Our target is a bacterial protein with a barstar domain, the fold known for inhibiting the ribonuclease barnase. The binder is a nanobody, and we number both chains sequentially, without an antibody numbering scheme.

Target sequence: MNIVAVSIDCSRIADKASFHAVFAEAFGFPSWYGNNMDAWIDCMSSLDDPDAGMTSISVPPDGAVLIKLEKAGGMKARATRQFDDVVECAALVNWRRVQMGARPLLFLAFDDKDI

Starting nanobody: QVQLQESGGGLVQAGGSLRLSCAASGRDINRYLLGWFRQAPGKEREFVATIRLFSGSTYYTDSVKGRFTISRDNAKNTVYLQMNSLKPDDTAVYYCAARRLSSSDLEDPSSVDYWGQGTQVTVSS

Backbone model:
Amino acid sequence: MNIVAVSIDCSRIADKASFHAVFAEAFGFPSWYGNNMDAWIDCMSSLDDPDAGMTSISVPPDGAVLIKLEKAGGMKARATRQFDDVVECAALVNWRRVQMGARPLLFLAFDDKDI
Amino acid sequence: QVQLQESGGGLVQAGGSLRLSCAASGRDINRYLLGWFRQAPGKEREFVATIRLFSGSTYYTDSVKGRFTISRDNAKNTVYLQMNSLKPDDTAVYYCAARRLSSSDLEDPSSVDYWGQGTQVTVSS
């Protein structure tokens, strides 16, 4: 299985606006991105479909994306709702795929320390 | 289509308790985030509480924290609101709300896809 790793610097996330800005930058979401979690789910669900035109990051059909959430401990305290959003909505993206007989697409890795 | 049926409202004295229930049914209902809003006379609908589908994390408006508890029974597609230490200011019509999973708009009633008919809660002094 081919894994594409994408790093998210969670120290840049403090609210709804910064959450969407950081993800849109990292994944190349389109200029019409709606800056909400429904839009996030749509964009992230398209990562194995390069023809969808919703991201600049893509994987082969049997691939997956490792989302490396770096410095994430500060985010949980500072932006608890956005932290919970990424966990919940990544699970939803994978759950929809499993219900259709597909493999999970998104993997989350948390790095809580700057060691 | 999602259908929401609230129950458990009524008249109660200040300091009392009520438990609201919202039974949800319809196509793909387990993909909706369920929660509670309320509307006091002459006011806009306001967010009360919601519970996340996967993590079970709960969110409350500040005025009800510590007094209200939201819970859900996924097997019954039912969400509950346990309301303790009720105050006259809690008097309102309580609405069950269903929305596609979106966490950043939890308090915004314009993001709700389906509303119940509401159940009246009246807290007397």

The site is mostly helical. It includes the target's acidic Asp38, Asp42, Asp84, Asp85 and Glu88, its basic Lys16, Arg81 and Arg96, and nonpolar residues such as Val87, Ala91, Leu92 and Trp95. Every structure and binding outcome here is a computer prediction, not a measurement. Each candidate mutates the best design so far and is compared with it.

## Candidate 1: N30D/R52K/S55T

We begin with Asn30 in the nanobody's CDR1 and Arg52 and Ser55 in CDR2. The starting design has no reliable placement, so we cannot say what they touch. Together, the mutations are predicted to strengthen binding greatly, and all are carried forward.

Lys52 forms salt bridges with the target's Asp84 and Asp85 and rests against its Glu88. Thr55 hydrogen-bonds to the target's Asp84, lies against Val87 and bonds to Glu88 through backbone, while Asp30 only grazes the target's Leu92 and Gln99. CDR2 seems to have found an acidic anchor, though we cannot divide the credit.

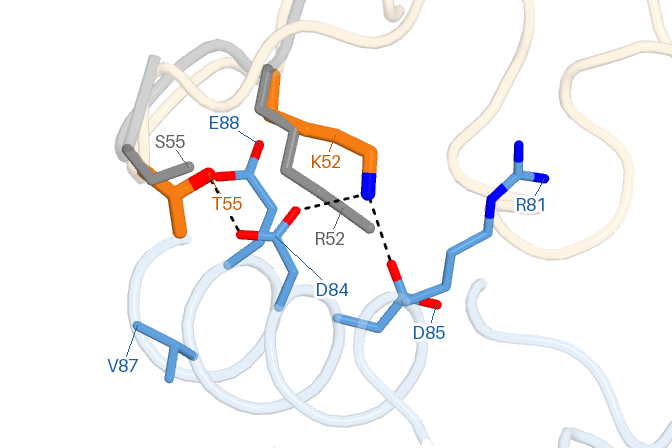
R52K/S55T near the target's Asp84, Asp85 and Glu88, with old side chains in gray, new ones in orange and target residues in blue. The close-ups each come from a single predicted structure, whose polar contacts are dashed; only those that persist from model to model count as bonds in the text.

## Candidate 2: T55D/L101V/D105Y

Thr55 sits on that acidic patch. In CDR3, Leu101 lies against the target's Ile41 and Cys89 and shares a backbone hydrogen bond with its Asp38, while Asp105 has no lasting partner. The predicted effect is strongly negative, and we keep candidate 1.

No dependable pose remains. An aspartate at 55 could be repelled by the target's carboxylates, but the other mutations may matter too.

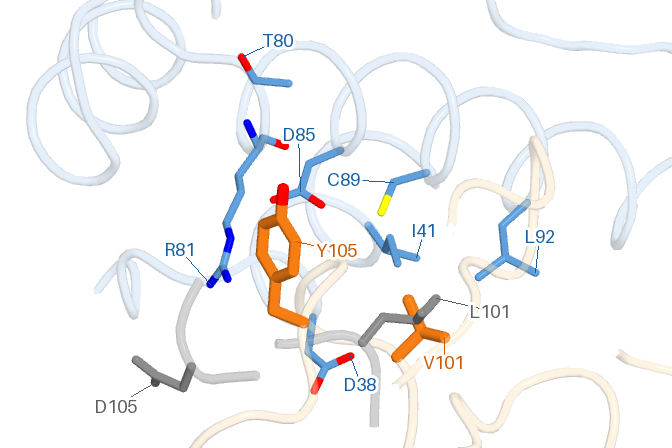
L101V/D105Y overlaid on the earlier pose, near the target's Asp38, Ile41, Arg81 and Cys89.

## Candidate 3: F54M/T55R/D105Y

Thr55 and Asp105 change again, now alongside Phe54, which nestles against the target's Glu88, Ala91, Leu92 and Trp95. This candidate comes out far behind in the prediction and is dropped.

The nanobody cannot be placed with confidence. Arginine might seem suited to an acidic patch, but it may be too long here, and methionine lacks phenylalanine's flat ring. Neither idea is tested separately.

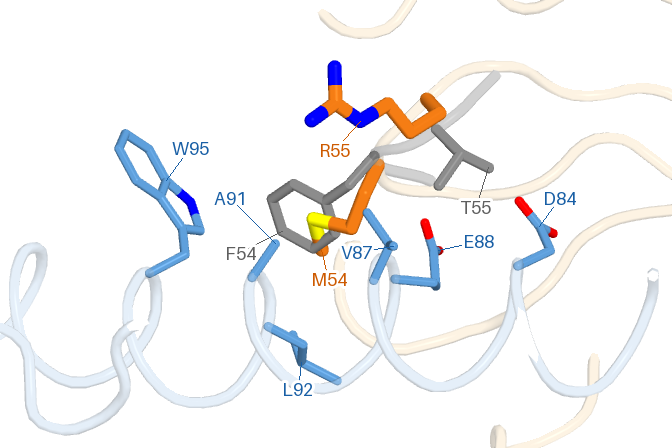
F54M/T55R overlaid on the earlier pose, near the target's Asp84, Glu88, Leu92 and Trp95.

## Candidate 4: S57N/E107D

The nanobody's Ser57 hydrogen-bonds to the target's Asp84, and its Glu107 forms a salt bridge with the target's Arg81. The pair of mutations is predicted to weaken binding, so we leave it behind.

Asn57 keeps its hydrogen bond, but Asp107 has no stable contact, and Lys52 and Thr55 lose their hold on the target's Asp84. These losses probably outweigh a new hydrogen bond from Asp30 to the target's Gln99.

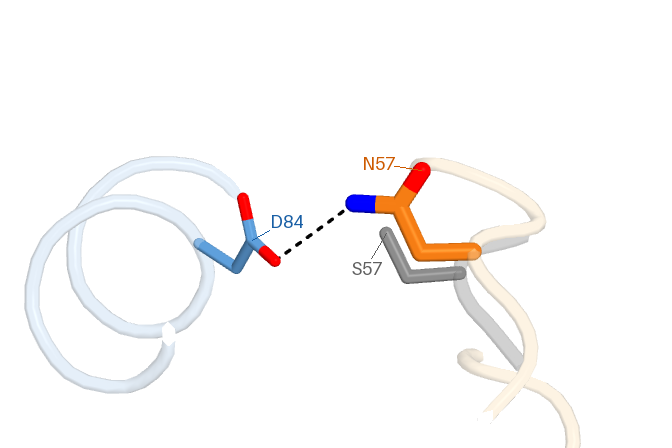
S57N beside the target's Asp84.

## Candidate 5: L106Y/S110G

In CDR3, Leu106 leans on the target's Arg81, while Ser110 makes no regular contact. The combination is predicted to be advantageous and becomes the best design so far.

Tyr106 still lies against the arginine and adds a hydrogen bond, as a ring with a hydroxyl is well equipped to do. That is a plausible source of the gain, although Gly110, still out of contact, could act through loop shape.

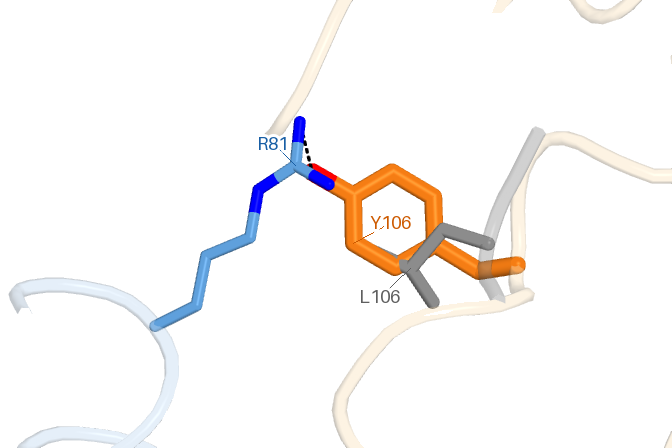
L106Y beside the target's Arg81.

## Candidate 6: F54R

Here Phe54 alone changes, where it meets the target's Glu88, Ala91, Leu92 and Trp95. The mutation is predicted to be very damaging, and phenylalanine stays.

The model no longer settles on a pose. Despite the nearby glutamate, this patch is largely nonpolar, and it probably suits an aromatic ring much better than a charged group.

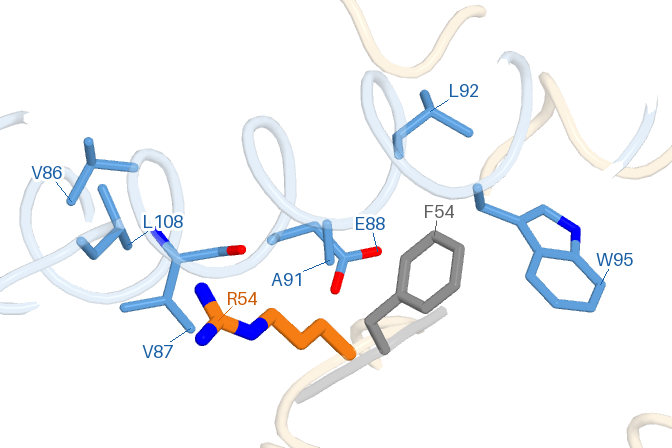
F54R overlaid on the earlier pose, near the target's Glu88, Ala91, Leu92 and Trp95.

## Candidate 7: D30N

In the best design so far, Asp30 forms a salt bridge with the target's Arg96. Restoring the original asparagine is predicted to be harmful, so we retain aspartate.

Asn30 just brushes the target's Trp95, and the nanobody's Arg100 stops resting on the target's Asp38. Since the two side chains are nearly the same size, the missing negative charge is the likely cause.

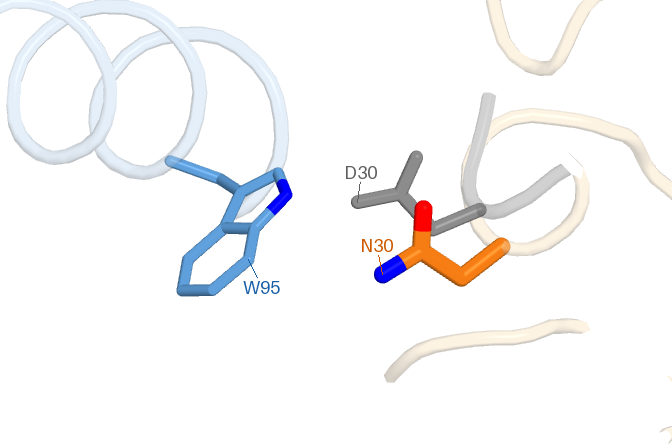
D30N near the target's Trp95, with the earlier binder overlaid on the new pose.

## Candidate 8: D30P/L101V/D105L

Asp30 pairs with the target's Arg96, Leu101 now touches its Leu92, and Asp105 now pairs with its Lys16. The prediction puts this candidate far behind, and none of its mutations is kept.

There is no trustworthy pose to inspect. Removing the acidic partners of the target's basic residues could explain this, but so could proline's rigidity or valine's shorter reach.

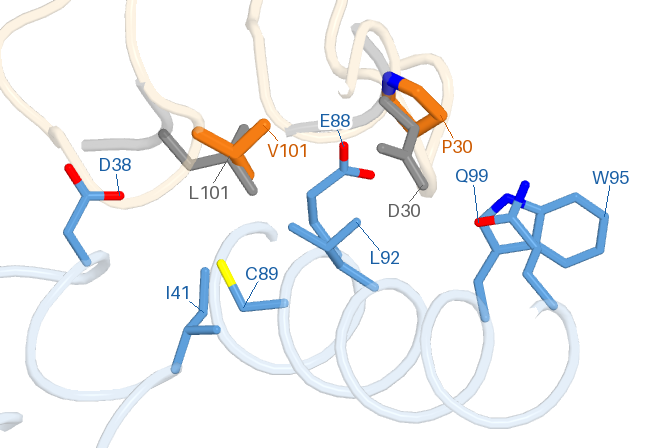
L101V/D30P overlaid on the earlier pose, near the target's Ile41, Leu92, Trp95 and Gln99.

## Candidate 9: L53R

The nanobody's Leu53 meets the target's Glu88 through a backbone hydrogen bond. Arginine is predicted to be helpful here, and it joins the best design so far.

Arg53 keeps that bond and makes no salt bridge itself. The gains lie in CDR1, where Asp30 settles against the target's Arg96 and Arg31 pairs with the target's Asp38. Extra positive charge may suit this acidic surface, but the local contacts do not explain the result.

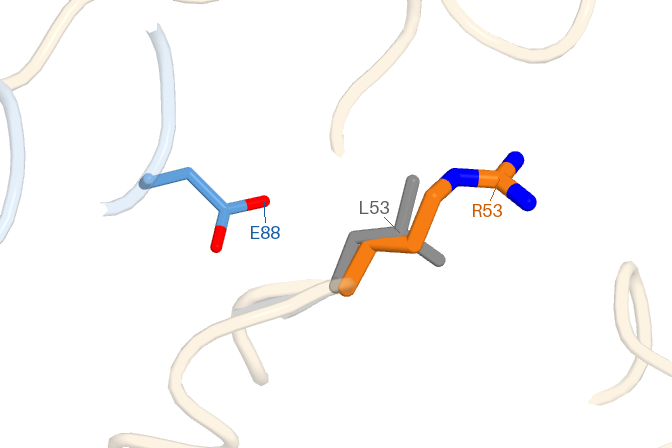
L53R beside the target's Glu88.

## Candidate 10: K52R

Lys52 bridges the target's Asp84 and Asp85 and rests on its Glu88. With the original arginine back, the predicted effect is negative, and we stay with lysine.

Arg52 touches the same residues but forms a salt bridge only with Asp85. Thr55 also loses the target's Asp84, though it gains a hydrogen bond to Glu88. The charge is unchanged, so lysine's compact tip probably fits between the aspartates better.

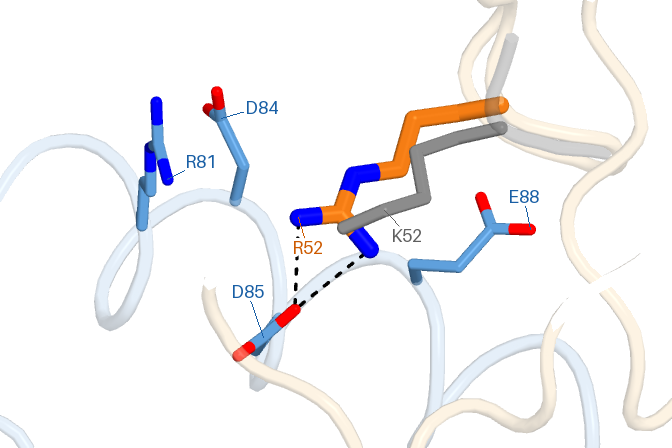
K52R among the target's Asp84, Asp85 and Glu88.

## Candidate 11: T55L

Thr55 hydrogen-bonds to the target's Asp84 and fits against its Val87 and Glu88. Leucine is predicted to weaken binding sharply and is not adopted.

Leu55 still touches the target's Asp84 and Val87 and keeps the backbone bond to Glu88, but it has no hydroxyl to offer. Lys52 loses its bridge to Asp84, and CDR1 loses some packing. Threonine's small size and hydroxyl seem to help hold the neighboring contacts together.

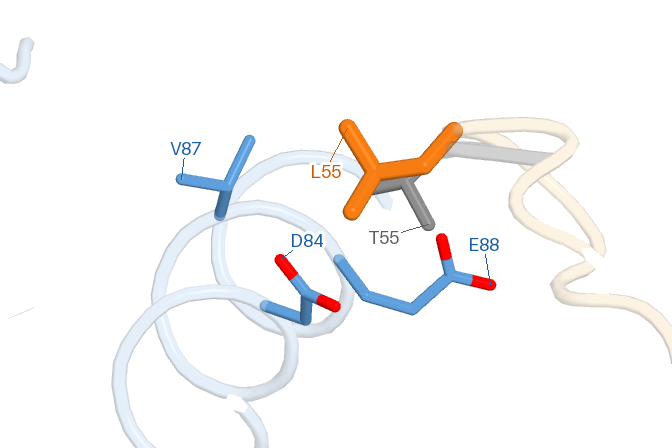
T55L near the target's Asp84, Val87 and Glu88.

## Candidate 12: E107D

This time Glu107, salt-bridged to the target's Arg81, is shortened on its own. The candidate comes out behind in the prediction, so glutamate remains.

Asp107 hardly reaches the arginine, and Lys52 and Thr55 again let go of the target's Asp84. This mutation is therefore enough to reproduce the losses of candidate 4, which suggests that length matters as well as charge.

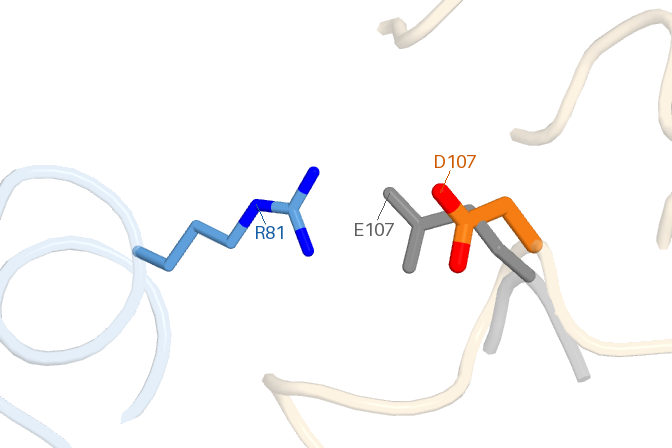
E107D beside the target's Arg81.

## Candidate 13: K52L/R53P/Y106I

Lys52 pairs with the target's Asp84 and Asp85, Arg53 bonds through backbone to its Glu88, and Tyr106 holds its Arg81. Making all three nonpolar is predicted to be highly damaging, and we keep candidate 9.

Leu52 touches the acidic patch without salt bridges, Pro53 has no backbone NH to donate, and Ile106 only skims the target's Arg81. New hydrogen bonds from Thr55 and Ser103 apparently cannot compensate, though each mutation's share is unknown.

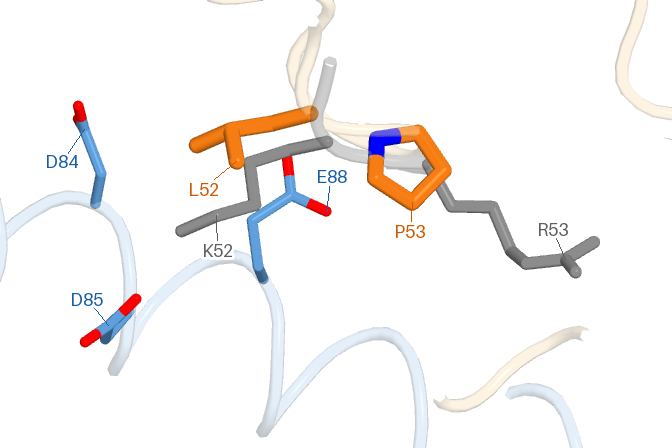
K52L/R53P near the target's Asp84, Asp85 and Glu88.

## Candidate 14: S104D

Ser104, in CDR3, rests against the target's Lys16. Aspartate here is predicted to strengthen binding, giving us a new best design so far.

Asp104 keeps that contact, adds a salt bridge to the lysine and makes a backbone hydrogen bond to the target's Arg81. It also lies near the target's like-charged Asp85, but the attraction appears to outweigh the repulsion.

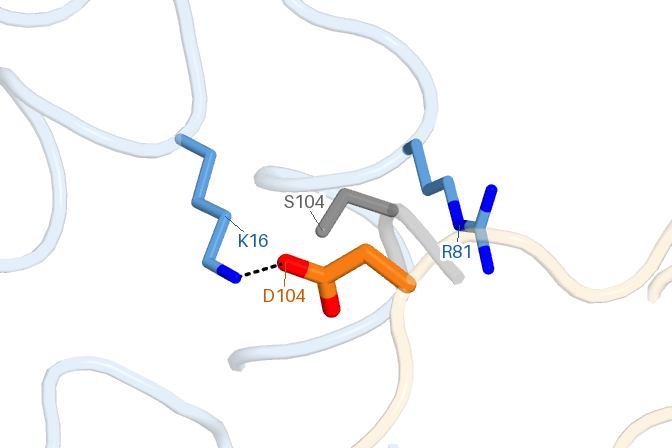
S104D near the target's Lys16 and Arg81.

## Candidate 15: R53K

We return to Arg53 and its backbone bond to the target's Glu88. Lysine is predicted to be tolerated, with essentially no change, and arginine stays.

Lys53 makes the same bond. With leucine behind and the two basic residues level, positive charge seems to matter more here than exact shape.

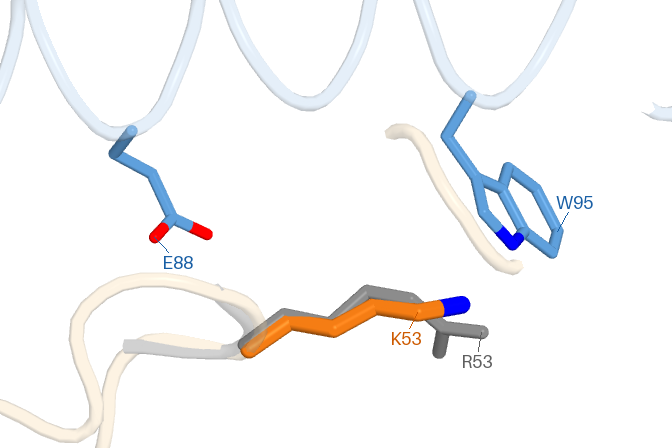
R53K near the target's Glu88 and Trp95.

## Candidate 16: D104F

Asp104 pairs with the target's Lys16 and bonds through backbone to its Arg81. For phenylalanine, the predicted effect is strongly negative, so we keep aspartate.

Phe104 still touches both residues, but the salt bridge is gone. Farther away, Arg31 loses its bridge to the target's Asp38, and Lys52 and Thr55 lose their bonds to its Asp84. Beyond removing a charge, the bulky ring may shift the whole nanobody.

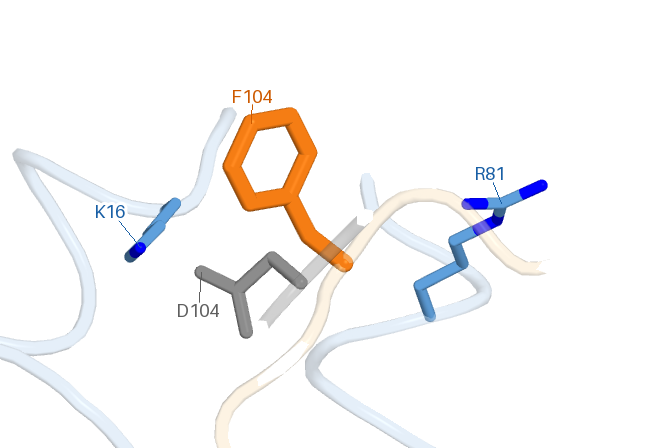
D104F near the target's Lys16 and Arg81.

## Candidate 17: Y59L

Tyr59, in CDR2, hydrogen-bonds to the target's Asp84. Leucine is predicted to be harmless but no improvement, and tyrosine is retained.

Leu59 makes no lasting contact, while CDR3 gains hydrogen bonds to the target's Asp38 and Arg81. These may offset the loss, or the tyrosine's bond may simply contribute little.

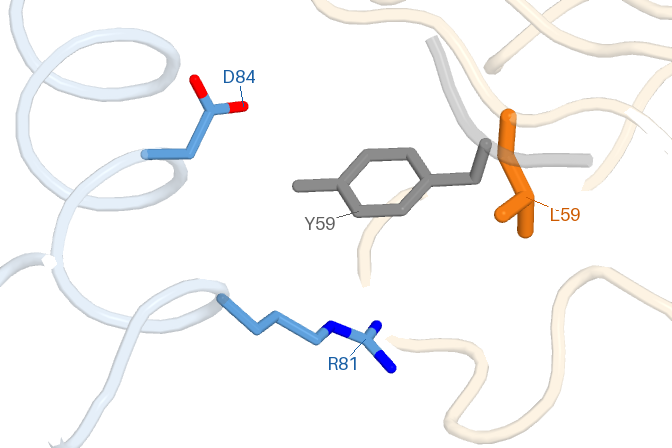
Y59L with the target's Arg81 and Asp84.

## What this target wants

The best design overall is candidate 14, carrying N30D/R52K/L53R/S55T/S104D/L106Y/S110G. It comes out far ahead of the start in the prediction, with a confidently modelled interface.

Final nanobody: QVQLQESGGGLVQAGGSLRLSCAASGRDIDRYLLGWFRQAPGKEREFVATIKRFTGSTYYTDSVKGRFTISRDNAKNTVYLQMNSLKPDDTAVYYCAARRLSSDDYEDPGSVDYWGQGTQVTVSS

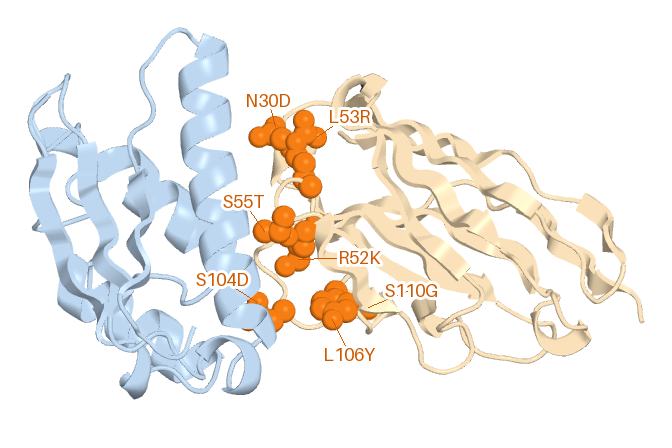
The final complex, with the target in pale blue, the nanobody in pale orange and side chains that differ from the start as orange spheres.

The predictions favor a closely fitted CDR2: lysine at 52 between the target's Asp84 and Asp85, phenylalanine at 54 on its Ala91, Leu92 and Trp95, and threonine at 55 beside its Asp84 and Val87. Either arginine or lysine serves at 53, and the hydrogen bond from 59 looks dispensable.

Around that core, they favor complementary charges. Aspartates at 30 and 104 meet the target's Arg96 and Lys16. The nanobody's Asp28 also pairs with Arg96, and its Arg31 and Arg100 with the target's Asp38, though these positions are untested. Near the target's Arg81, glutamate is preferred at 107, and tyrosine at 106 looks useful, with its gain shared with Gly110.

The predictions argue against arginine at 52 or 54, leucine at 55, a shorter acid at 107, and giving up the negative charge at 30 or 104. On this surface, the right charge appears to help most when the side chain also has the length and shape to fit.